The target was bacterial ribose-5-phosphate isomerase B.

Target sequence: MKIAIGNDHAGTDYKLAIVGLLKSMSIEITNYGTDTIDSVDYADFVHPVATDVHNDDVDFGIIICGSGNGASMTANKHQKVRCALCWTKEIVQLSREHNDANILSIPARFVSLPQALEMVKTFLDTPFEGGRHERRIEKIPCS

Starting minibinder sequence: GKYKYTEESLDELGEKLSDEDKTVEELLEEVVEFFDISEEEVLEILEKIFDKFGIDEEDEGFDKEMFVAFLFLVMYRLAKENQ

Predicted complex (target, then binder):
């Protein structure tokens, strides 16, 4: 399993802890940064993650920003991306089961770090259900 | 100049911390040996992180994988402070 990960300055500590979690699960990681707390523009770190997911170069993406809205909007400009902004384990589970989400967006200012770690585990452990949901998700991309 | 700890050397420590067969004590020893600090210092940094993020390590949701995640925060904090 390969994962691309990226963040703005609000998500740096969250991203570093998530990297530790993923390494403990023997997951190959591409870390696009940022790795400091210096202010950055979220799109510069989200587009590389979304590009890797769009191109099938990784299995999933994880993006961490303050509210997660701008990051999620940025990721979802990529046609094959299904980015889910999630703030509870249950939303994460449904984003996988029903929506085949391939990027998890974590709003660092609105979830605790332990909750974010649990959300990542749930995201990676939850399979897509397929069936009626497959027809529905096929309508998401613009032509 | 460049720092005492490189991205490559920290990646090597990270691989040791990712060993599923290591106990919590063995994981702490890897950090102690790499940074040449006491176990007490590592635990003090962990306690500050746990307080900052409201973590209860006795919670059923707190497992070894989460412990490793927080050790990665300790590792990067120590690497920055010992530049």
């Amino acid at each position: 399993m390969k994962i691309a990960i990226g963040n703005d300055h609000a998500g740096t500590d969250y991203k570093l802890a998530i990297v530790g979690l993923l390494k403990s699960m023997s997951i190959e990681i591409t870390n696009y940064g940022t790795d400091t707390i210096d202010s950055v523009d979220y799109a510069d770190f989200v587009h590389p993650v979304a590009t890797d997911v769009h191109n099938d170069d990784v299995d999933f993406g994880i993006i961490i920003c303050g509210s997660g809205n701008g990051a999620s909007m940025t990721a979802n400009k990529h046609q094959k991306v299904r980015c889910a902004l999630c703030w509870t384990k249950e939303i994460v589970q449904l984003s996988r089961e029903h929506n085949d989400a391939n990027i998890l967006s974590i709003p660092a200012r609105f979830v605790s770090l332990p909750q974010a770690l649990e959300m990542v585990k749930t995201f990676l452990d939850t399979p897509f259900e397929g069936g009626r949901h497959e027809r529905r998700i096929e309508k998401i991309p613009c032509s | 100049g460049k720092y005492k700890y490189t991205e490559e050397s920290l990646d090597e420590l990270g691989e040791k911390l990712s060993d599923e067969d290591k106990t919590v004590e063995e994981l702490l020893e890897e950090v102690v040996e790499f940074f040449d600090i006491s176990e007490e210092e590592v635990l003090e940094i962990l306690e500050k992180i746990f307080d900052k993020f409201g973590i209860d390590e006795e919670d059923e949701g707190f497992d070894k994988e989460m412990f490793v995640a927080f050790l990665f925060l300790v590792m990067y904090r120590l690497a920055k402070e010992n530049q």

Nothing here was measured experimentally: the structures and the effects on binding are all computational predictions.

In the first step, the binder with p.Leu73Ile was predicted to outbind the starting design. Position 73 sits in the binder's fourth helix, where leucine had lain against the target's Asp13 and Leu16. Isoleucine kept Asp13 but exchanged Leu16 for Ala17. The two side chains are the same size, so branching closer to the backbone probably gave a better fit, enough to outweigh losses elsewhere that included the salt bridge from binder Asp63 to target Lys121. This variant became the current lead.

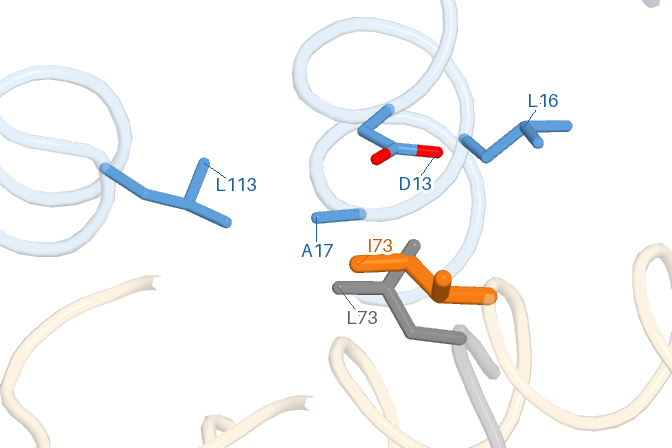
The p.Leu73Ile substitution near target Asp13, Leu16, Ala17 and Leu113, with the old side chain in gray, the new one in orange and target residues in blue. Here and below, any dashes link polar atoms that lie close in one sampled model; a bond that most other predictions lack is treated as absent in the text.

Next the binder was modified through p.Glu20Asp, and its predicted affinity held steady. This loop glutamate had only grazed the target's Ser24, and the shorter aspartate made no lasting contact. There was apparently little to lose, and the current lead stayed as it was.

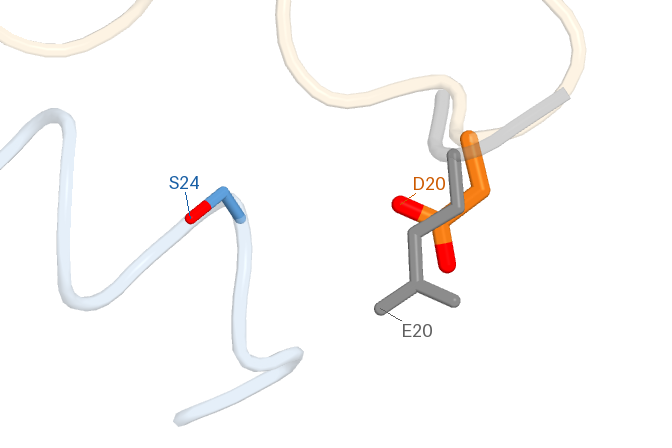
The p.Glu20Asp substitution beside target Ser24.

The third step introduced p.Tyr76Lys, and computed affinity dropped sharply. Tyr76, in the fourth helix, had rested on the target's Leu16. The variant could not be placed reliably on the target, so its contacts were unknown, but a flexible, charged lysine would be a poor replacement for a broad ring covering a hydrophobic side chain. Tyrosine was retained.

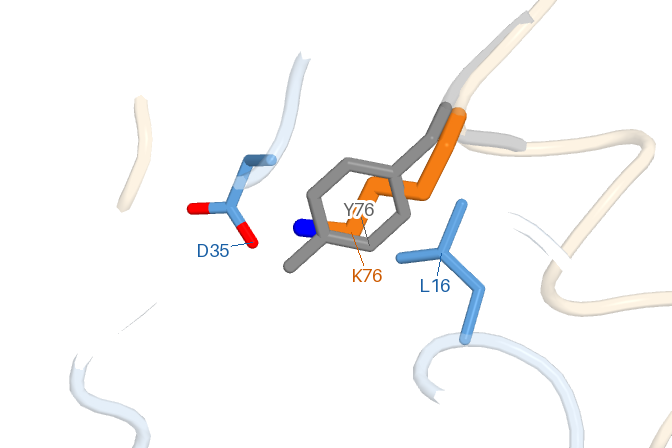
The p.Tyr76Lys substitution with target Leu16 and Asp35.

Together, p.Glu15Arg, p.Glu65Gln, p.Val68Ile and p.Tyr76Leu were predicted to make the binder bind far worse, and no trustworthy complex emerged. In the current lead, Glu15 of the first helix formed a salt bridge with target Lys23. In the fourth helix, Glu65 paired with target Lys121 and touched Leu21, Val68 brushed Gly20, and Tyr76 covered Leu16. Placing a positive charge opposite Lys23 and removing the ring at 76 were both plausible liabilities, but the four effects could not be separated. None was kept.

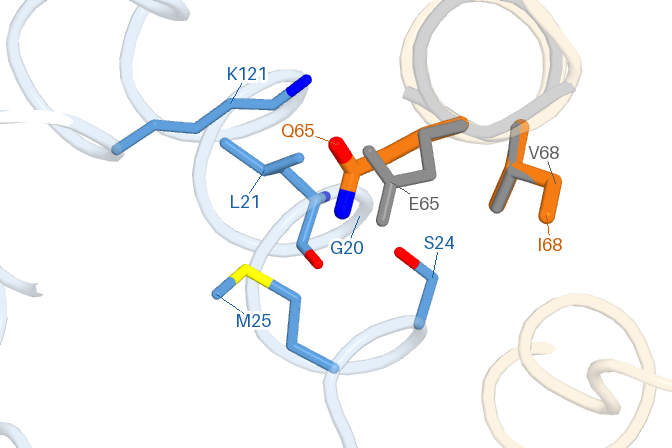
The p.Glu65Gln and p.Val68Ile substitutions, laid onto the earlier design's pose, with target Gly20, Leu21, Ser24, Met25 and Lys121.

The binder with p.Phe70Tyr was predicted to outbind the current lead by a wide margin. Phe70, in the fourth helix, had contacted the target's Leu113, whereas tyrosine reached both Leu113 and Leu117. Binder Met66 and Ala69 also settled against Leu117, and the salt bridge from binder Asp63 to target Lys121 returned. No hydrogen bond to the target appeared for the new hydroxyl, so the benefit seemed to come from better seating of the helix on this hydrophobic patch. Tyr70 was carried forward.

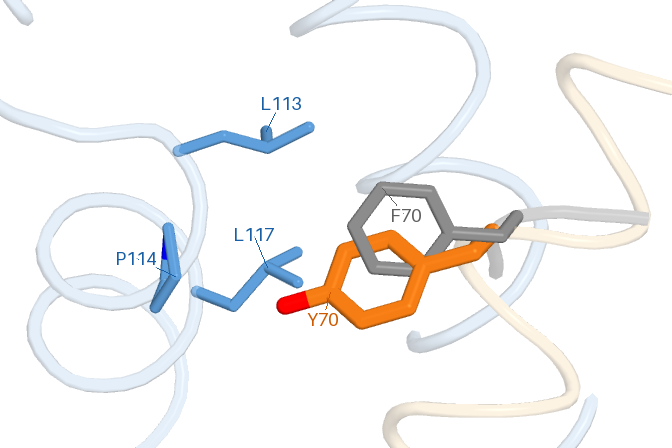
The p.Phe70Tyr substitution with target Leu113, Pro114 and Leu117.

With p.Ile73Phe, predicted affinity fell steeply. The ring touched target Asp13 and Leu16, where isoleucine had touched Asp13 and Ala17. Binder Ala69 also lost Ala17, and both Glu15 and Ser18 in the first helix let go of target Lys23. Losses so far from the substitution suggested that the bulkier side chain had shifted the whole binder. Ile73 stayed.

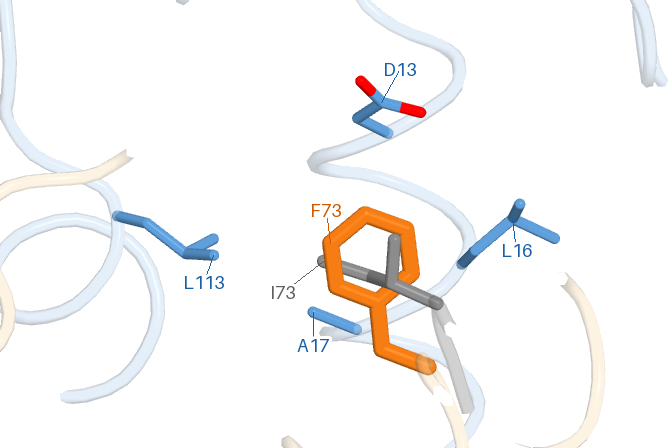
The p.Ile73Phe substitution with target Asp13, Leu16, Ala17 and Leu113.

The seventh step combined p.Lys52Tyr, p.Phe53Leu, p.Glu65Asn and p.Phe72Leu, and computed affinity was far lower, with no dependable binding mode. In the current lead's third helix, Lys52 formed a salt bridge with target Asp13, and Phe53 lay against Asp13, Tyr14 and Leu113. In the fourth, Glu65 paired with target Lys121, and Phe72 spread over Val19, Gly20 and Lys23. Giving up charge pairing and aromatic surface at once may have been too much, though no single substitution could be blamed. The set was discarded.

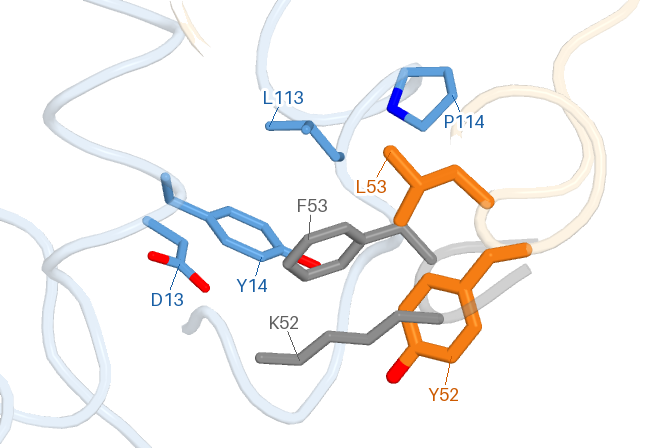
The p.Phe53Leu and p.Lys52Tyr substitutions with target Asp13, Tyr14, Leu113 and Pro114.

The p.Ile73Trp substitution was predicted to make the binder bind much worse. Tryptophan kept isoleucine's target partners, Asp13 and Ala17, and added Leu16 and Leu113, while binder Val68 picked up Ser24. However, the salt bridges from binder Glu15 to Lys23 and from binder Lys52 to Asp13 broke, and binder Phe53 lost Leu113. The large ring seemed to gain its contacts at the expense of the rest of the interface, and it was not adopted.

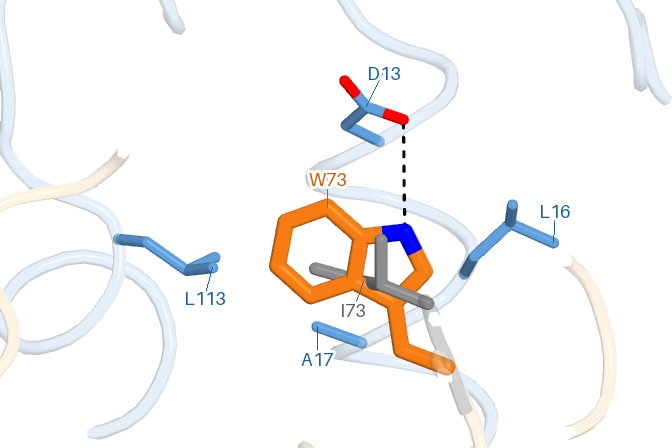
The p.Ile73Trp substitution with target Asp13, Leu16, Ala17 and Leu113.

The binder with p.Phe53Tyr outbound the current lead in the predictions. The third-helix ring kept its contacts with target Asp13, Tyr14 and Leu113, and now also formed a hydrogen bond to Asp13. A tyrosine hydroxyl is a good donor for a carboxylate, and here it added a polar interaction without disturbing the packing, which probably explained the gain. This variant became the current lead.

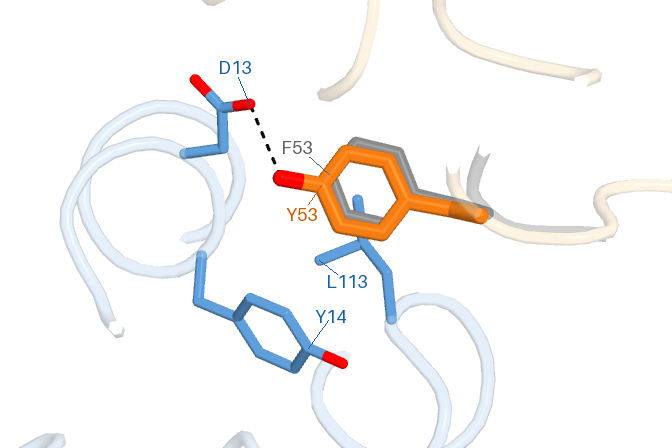
The p.Phe53Tyr substitution with target Asp13, Tyr14 and Leu113.

The binder was then altered through p.Ile73Tyr, and its modelled affinity fell a long way. Tyrosine added target Leu113 to the existing Asp13 and Ala17 contacts. Binder Tyr53 reached target Ser112 and Pro114 but lost its hydrogen bond to Asp13, and the salt bridges made by binder Glu15 and Lys52 disappeared. Every aromatic residue tried at 73 had now cost the Glu15 link to target Lys23, consistent with a site too tight to take a ring without moving the binder. Isoleucine remained.

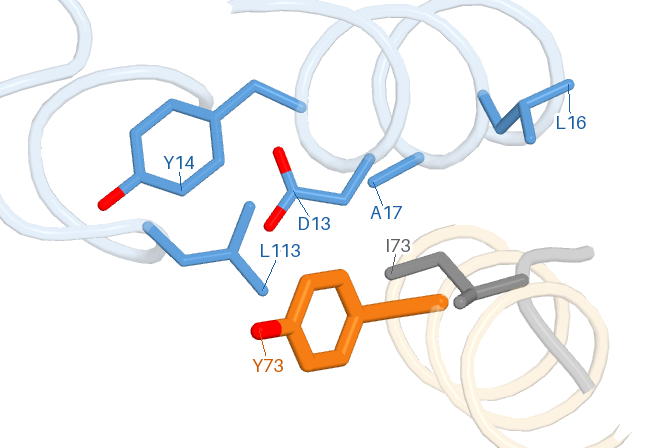
The p.Ile73Tyr substitution with target Asp13, Tyr14, Leu16, Ala17 and Leu113.

The eleventh step brought in p.Asp11Glu, p.Asp36Glu, p.Glu65Lys and p.Lys80Arg, and computed affinity went up. In the first helix, Asp11 had made no stable contact, but the longer glutamate formed a salt bridge with target Lys23. Lys65 gave up the glutamate's salt bridge to target Lys121 and lay against Ser24 instead, while binder Ala69 regained target Leu21. Loop position 36 stayed clear of the target, and Arg80 in the fourth helix only skimmed target Asp35, much as lysine had. The new bridge to Lys23 was an appealing explanation, but it was never tested alone. All four substitutions passed into the current lead.

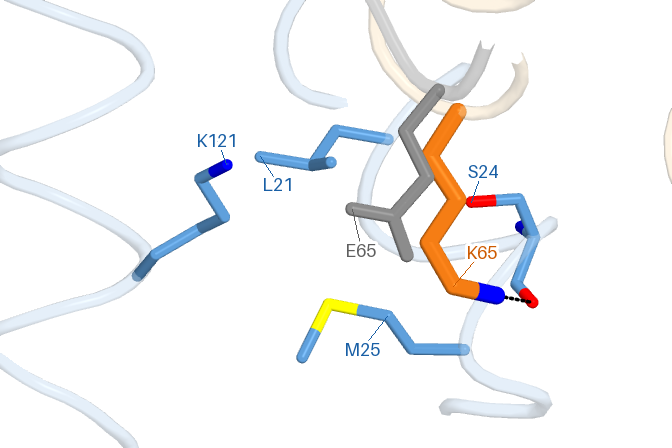
The p.Glu65Lys substitution with target Leu21, Ser24, Met25 and Lys121.

The p.Glu20Pro substitution made no real difference to predicted binding. Like aspartate before it, proline lost the glancing contact with target Ser24. The loop evidently tolerated both a restricted backbone and the loss of a charge, as might be expected at the margin of an interface. Glu20 was left in place.

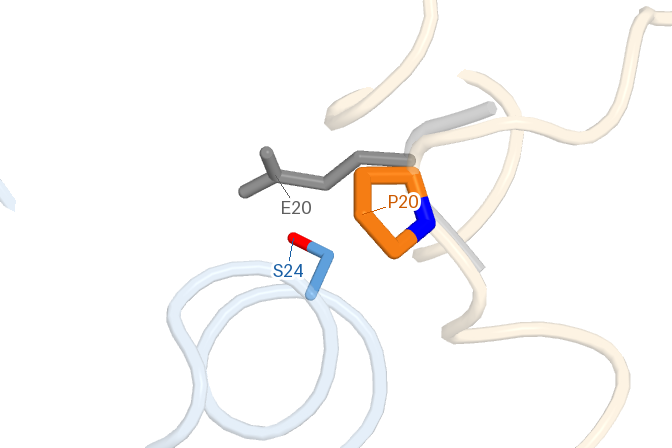
The p.Glu20Pro substitution beside target Ser24.

The binder with p.Ile37Val was predicted to match the current lead. Neither residue at this loop position engaged the target, so trimming a methyl group had little to affect. The substitution was not carried forward.

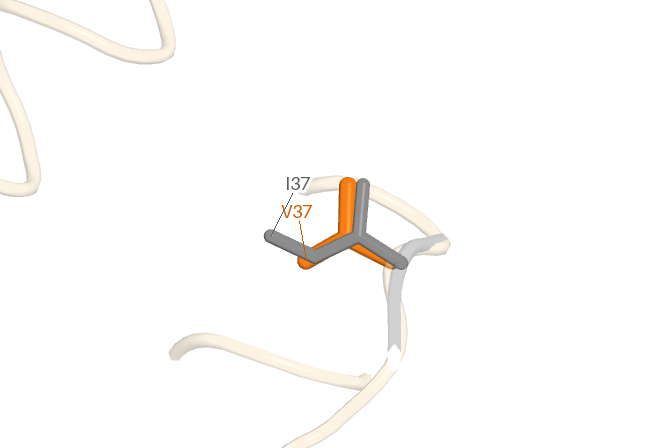
The p.Ile37Val substitution, with no target residue close enough to be drawn.

When the binder was modified through p.Glu20Lys, p.Lys65Arg, p.Tyr70Ala and p.Phe72Gln, its predicted affinity fell drastically and its position on the target became uncertain. Binder Glu20 and Lys65 had contacted only Ser24. Tyr70, by contrast, had covered target Leu113 and Leu117, and Phe72 had covered Val19, Gly20 and Lys23. Glycine leaves a shallow opening on a helix surface that a flat ring can fill well, and glutamine would be a weak stand-in. Losing the two rings was the likeliest cause, although the combination could not establish that. The current lead was unchanged.

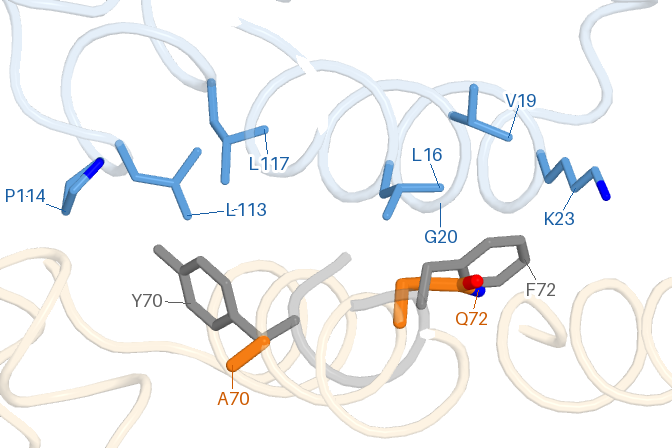
The p.Phe72Gln and p.Tyr70Ala substitutions with target Leu16, Val19, Gly20, Lys23, Leu113, Pro114 and Leu117.

The fifteenth step made p.Lys65Leu, and computed affinity was far lower, again without a credible complex. Lysine had simply leaned on target Ser24, and that modest contact did not explain so large a loss. Position 65 had accommodated both glutamate and lysine, so it may have needed a long side chain with a polar tip that could stay hydrated. Lysine was kept.

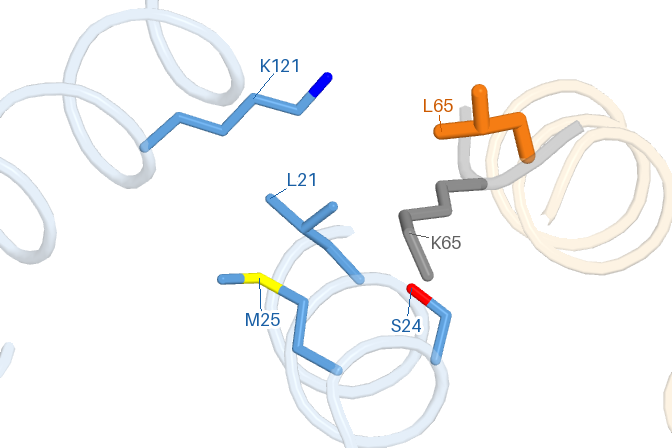
The p.Lys65Leu substitution with target Leu21, Ser24, Met25 and Lys121.

In combination, p.Tyr53Asn, p.Ala69Val, p.Phe72Met and p.Ile73Val were predicted to make the binder bind far worse, leaving no reliable model of the complex. All four positions lay in the heart of the interface. Asparagine removed the ring that had hydrogen-bonded to target Asp13 and contacted Tyr14 and Leu113. Valine added bulk where Ala69 had nestled among target Ala17, Leu21 and Leu117. Methionine replaced the ring over target Gly20, and Val73 shortened the side chain facing Asp13 and Ala17. Any of these could have contributed, and none was retained.

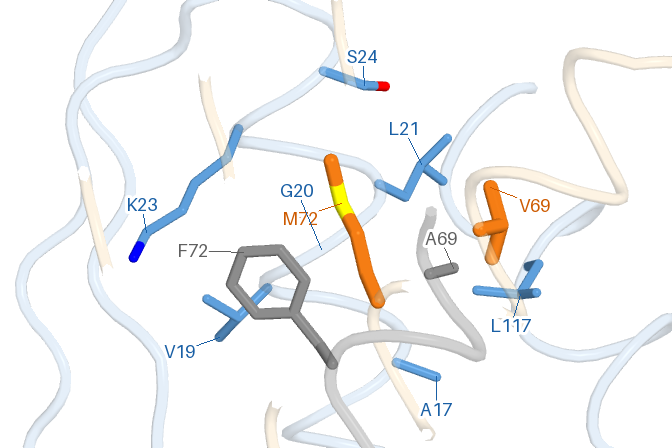
The p.Ala69Val and p.Phe72Met substitutions with target Ala17, Val19, Gly20, Leu21, Lys23, Ser24 and Leu117.

The binder with p.Lys65Gln was expected to bind about as well as the current lead. Where lysine had rested against target Ser24, glutamine hydrogen-bonded to it and also touched Leu21. This fitted the idea that position 65 needed length and polarity more than a particular charge, and suggested that glutamine had not been the main problem in the fourth step. With no clear gain, Lys65 stayed.

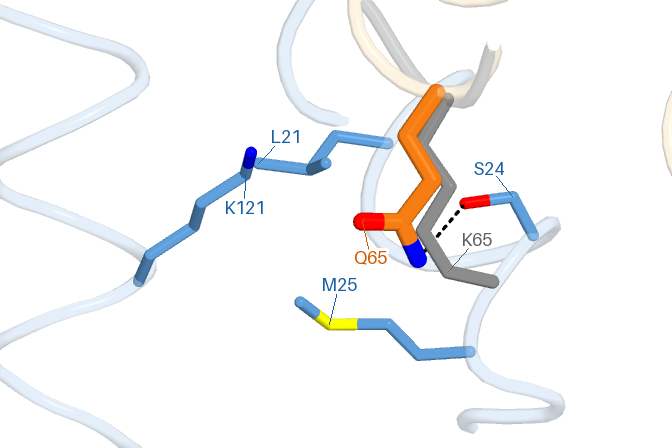
The p.Lys65Gln substitution with target Leu21, Ser24, Met25 and Lys121.

The best design overall was the one from the eleventh step, carrying p.Asp11Glu, p.Asp36Glu, p.Phe53Tyr, p.Glu65Lys, p.Phe70Tyr, p.Leu73Ile and p.Lys80Arg. It was predicted to bind far better than the starting design, and its interface was modelled with confidence.

Final sequence: GKYKYTEESLEELGEKLSDEDKTVEELLEEVVEFFEISEEEVLEILEKIFDKYGIDEEDEGFDKKMFVAYLFIVMYRLARENQ

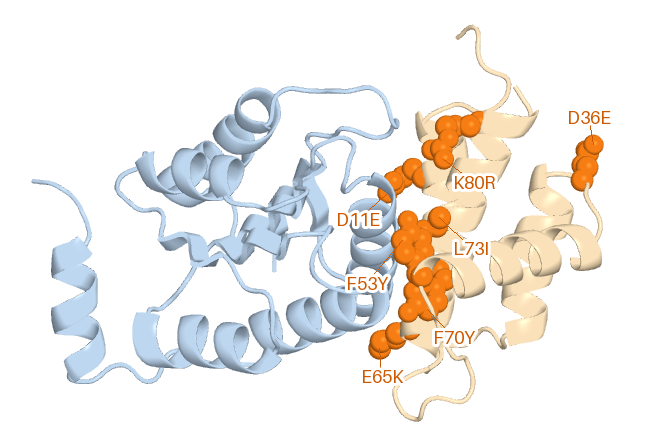
The whole final complex, with the target in pale blue, the binder in pale orange and the side chains that differ from the start as orange spheres.

For this target, the predictions favored a closely fitted, largely hydrophobic face on the binder's fourth helix. Tyr70 covered target Leu113 and Leu117, Phe72 lay over Val19, Gly20 and Lys23, and Tyr76 rested on Leu16. Between these rings sat the small Ala69 and a compact, branched Ile73 facing target Ala17, while binder Met66 and Ile55 extended the surface to target Pro114.

Around that core, the preferred designs complemented the target's charges. Target Asp13 took a hydrogen bond from binder Tyr53 and salt bridges from binder Lys52 and Arg77, and target Lys23 paired with binder Glu11 and Glu15. Position 65 suited a long polar side chain, and a salt bridge to target Lys121 was dispensable. The substitutions tried at loop positions 20 and 37 on their own mattered little. The predictions argued against an aromatic ring at 73, leucine at 65 and lysine at 76, and, with less certainty because those substitutions came in groups, against removing the rings at 53, 70 and 72.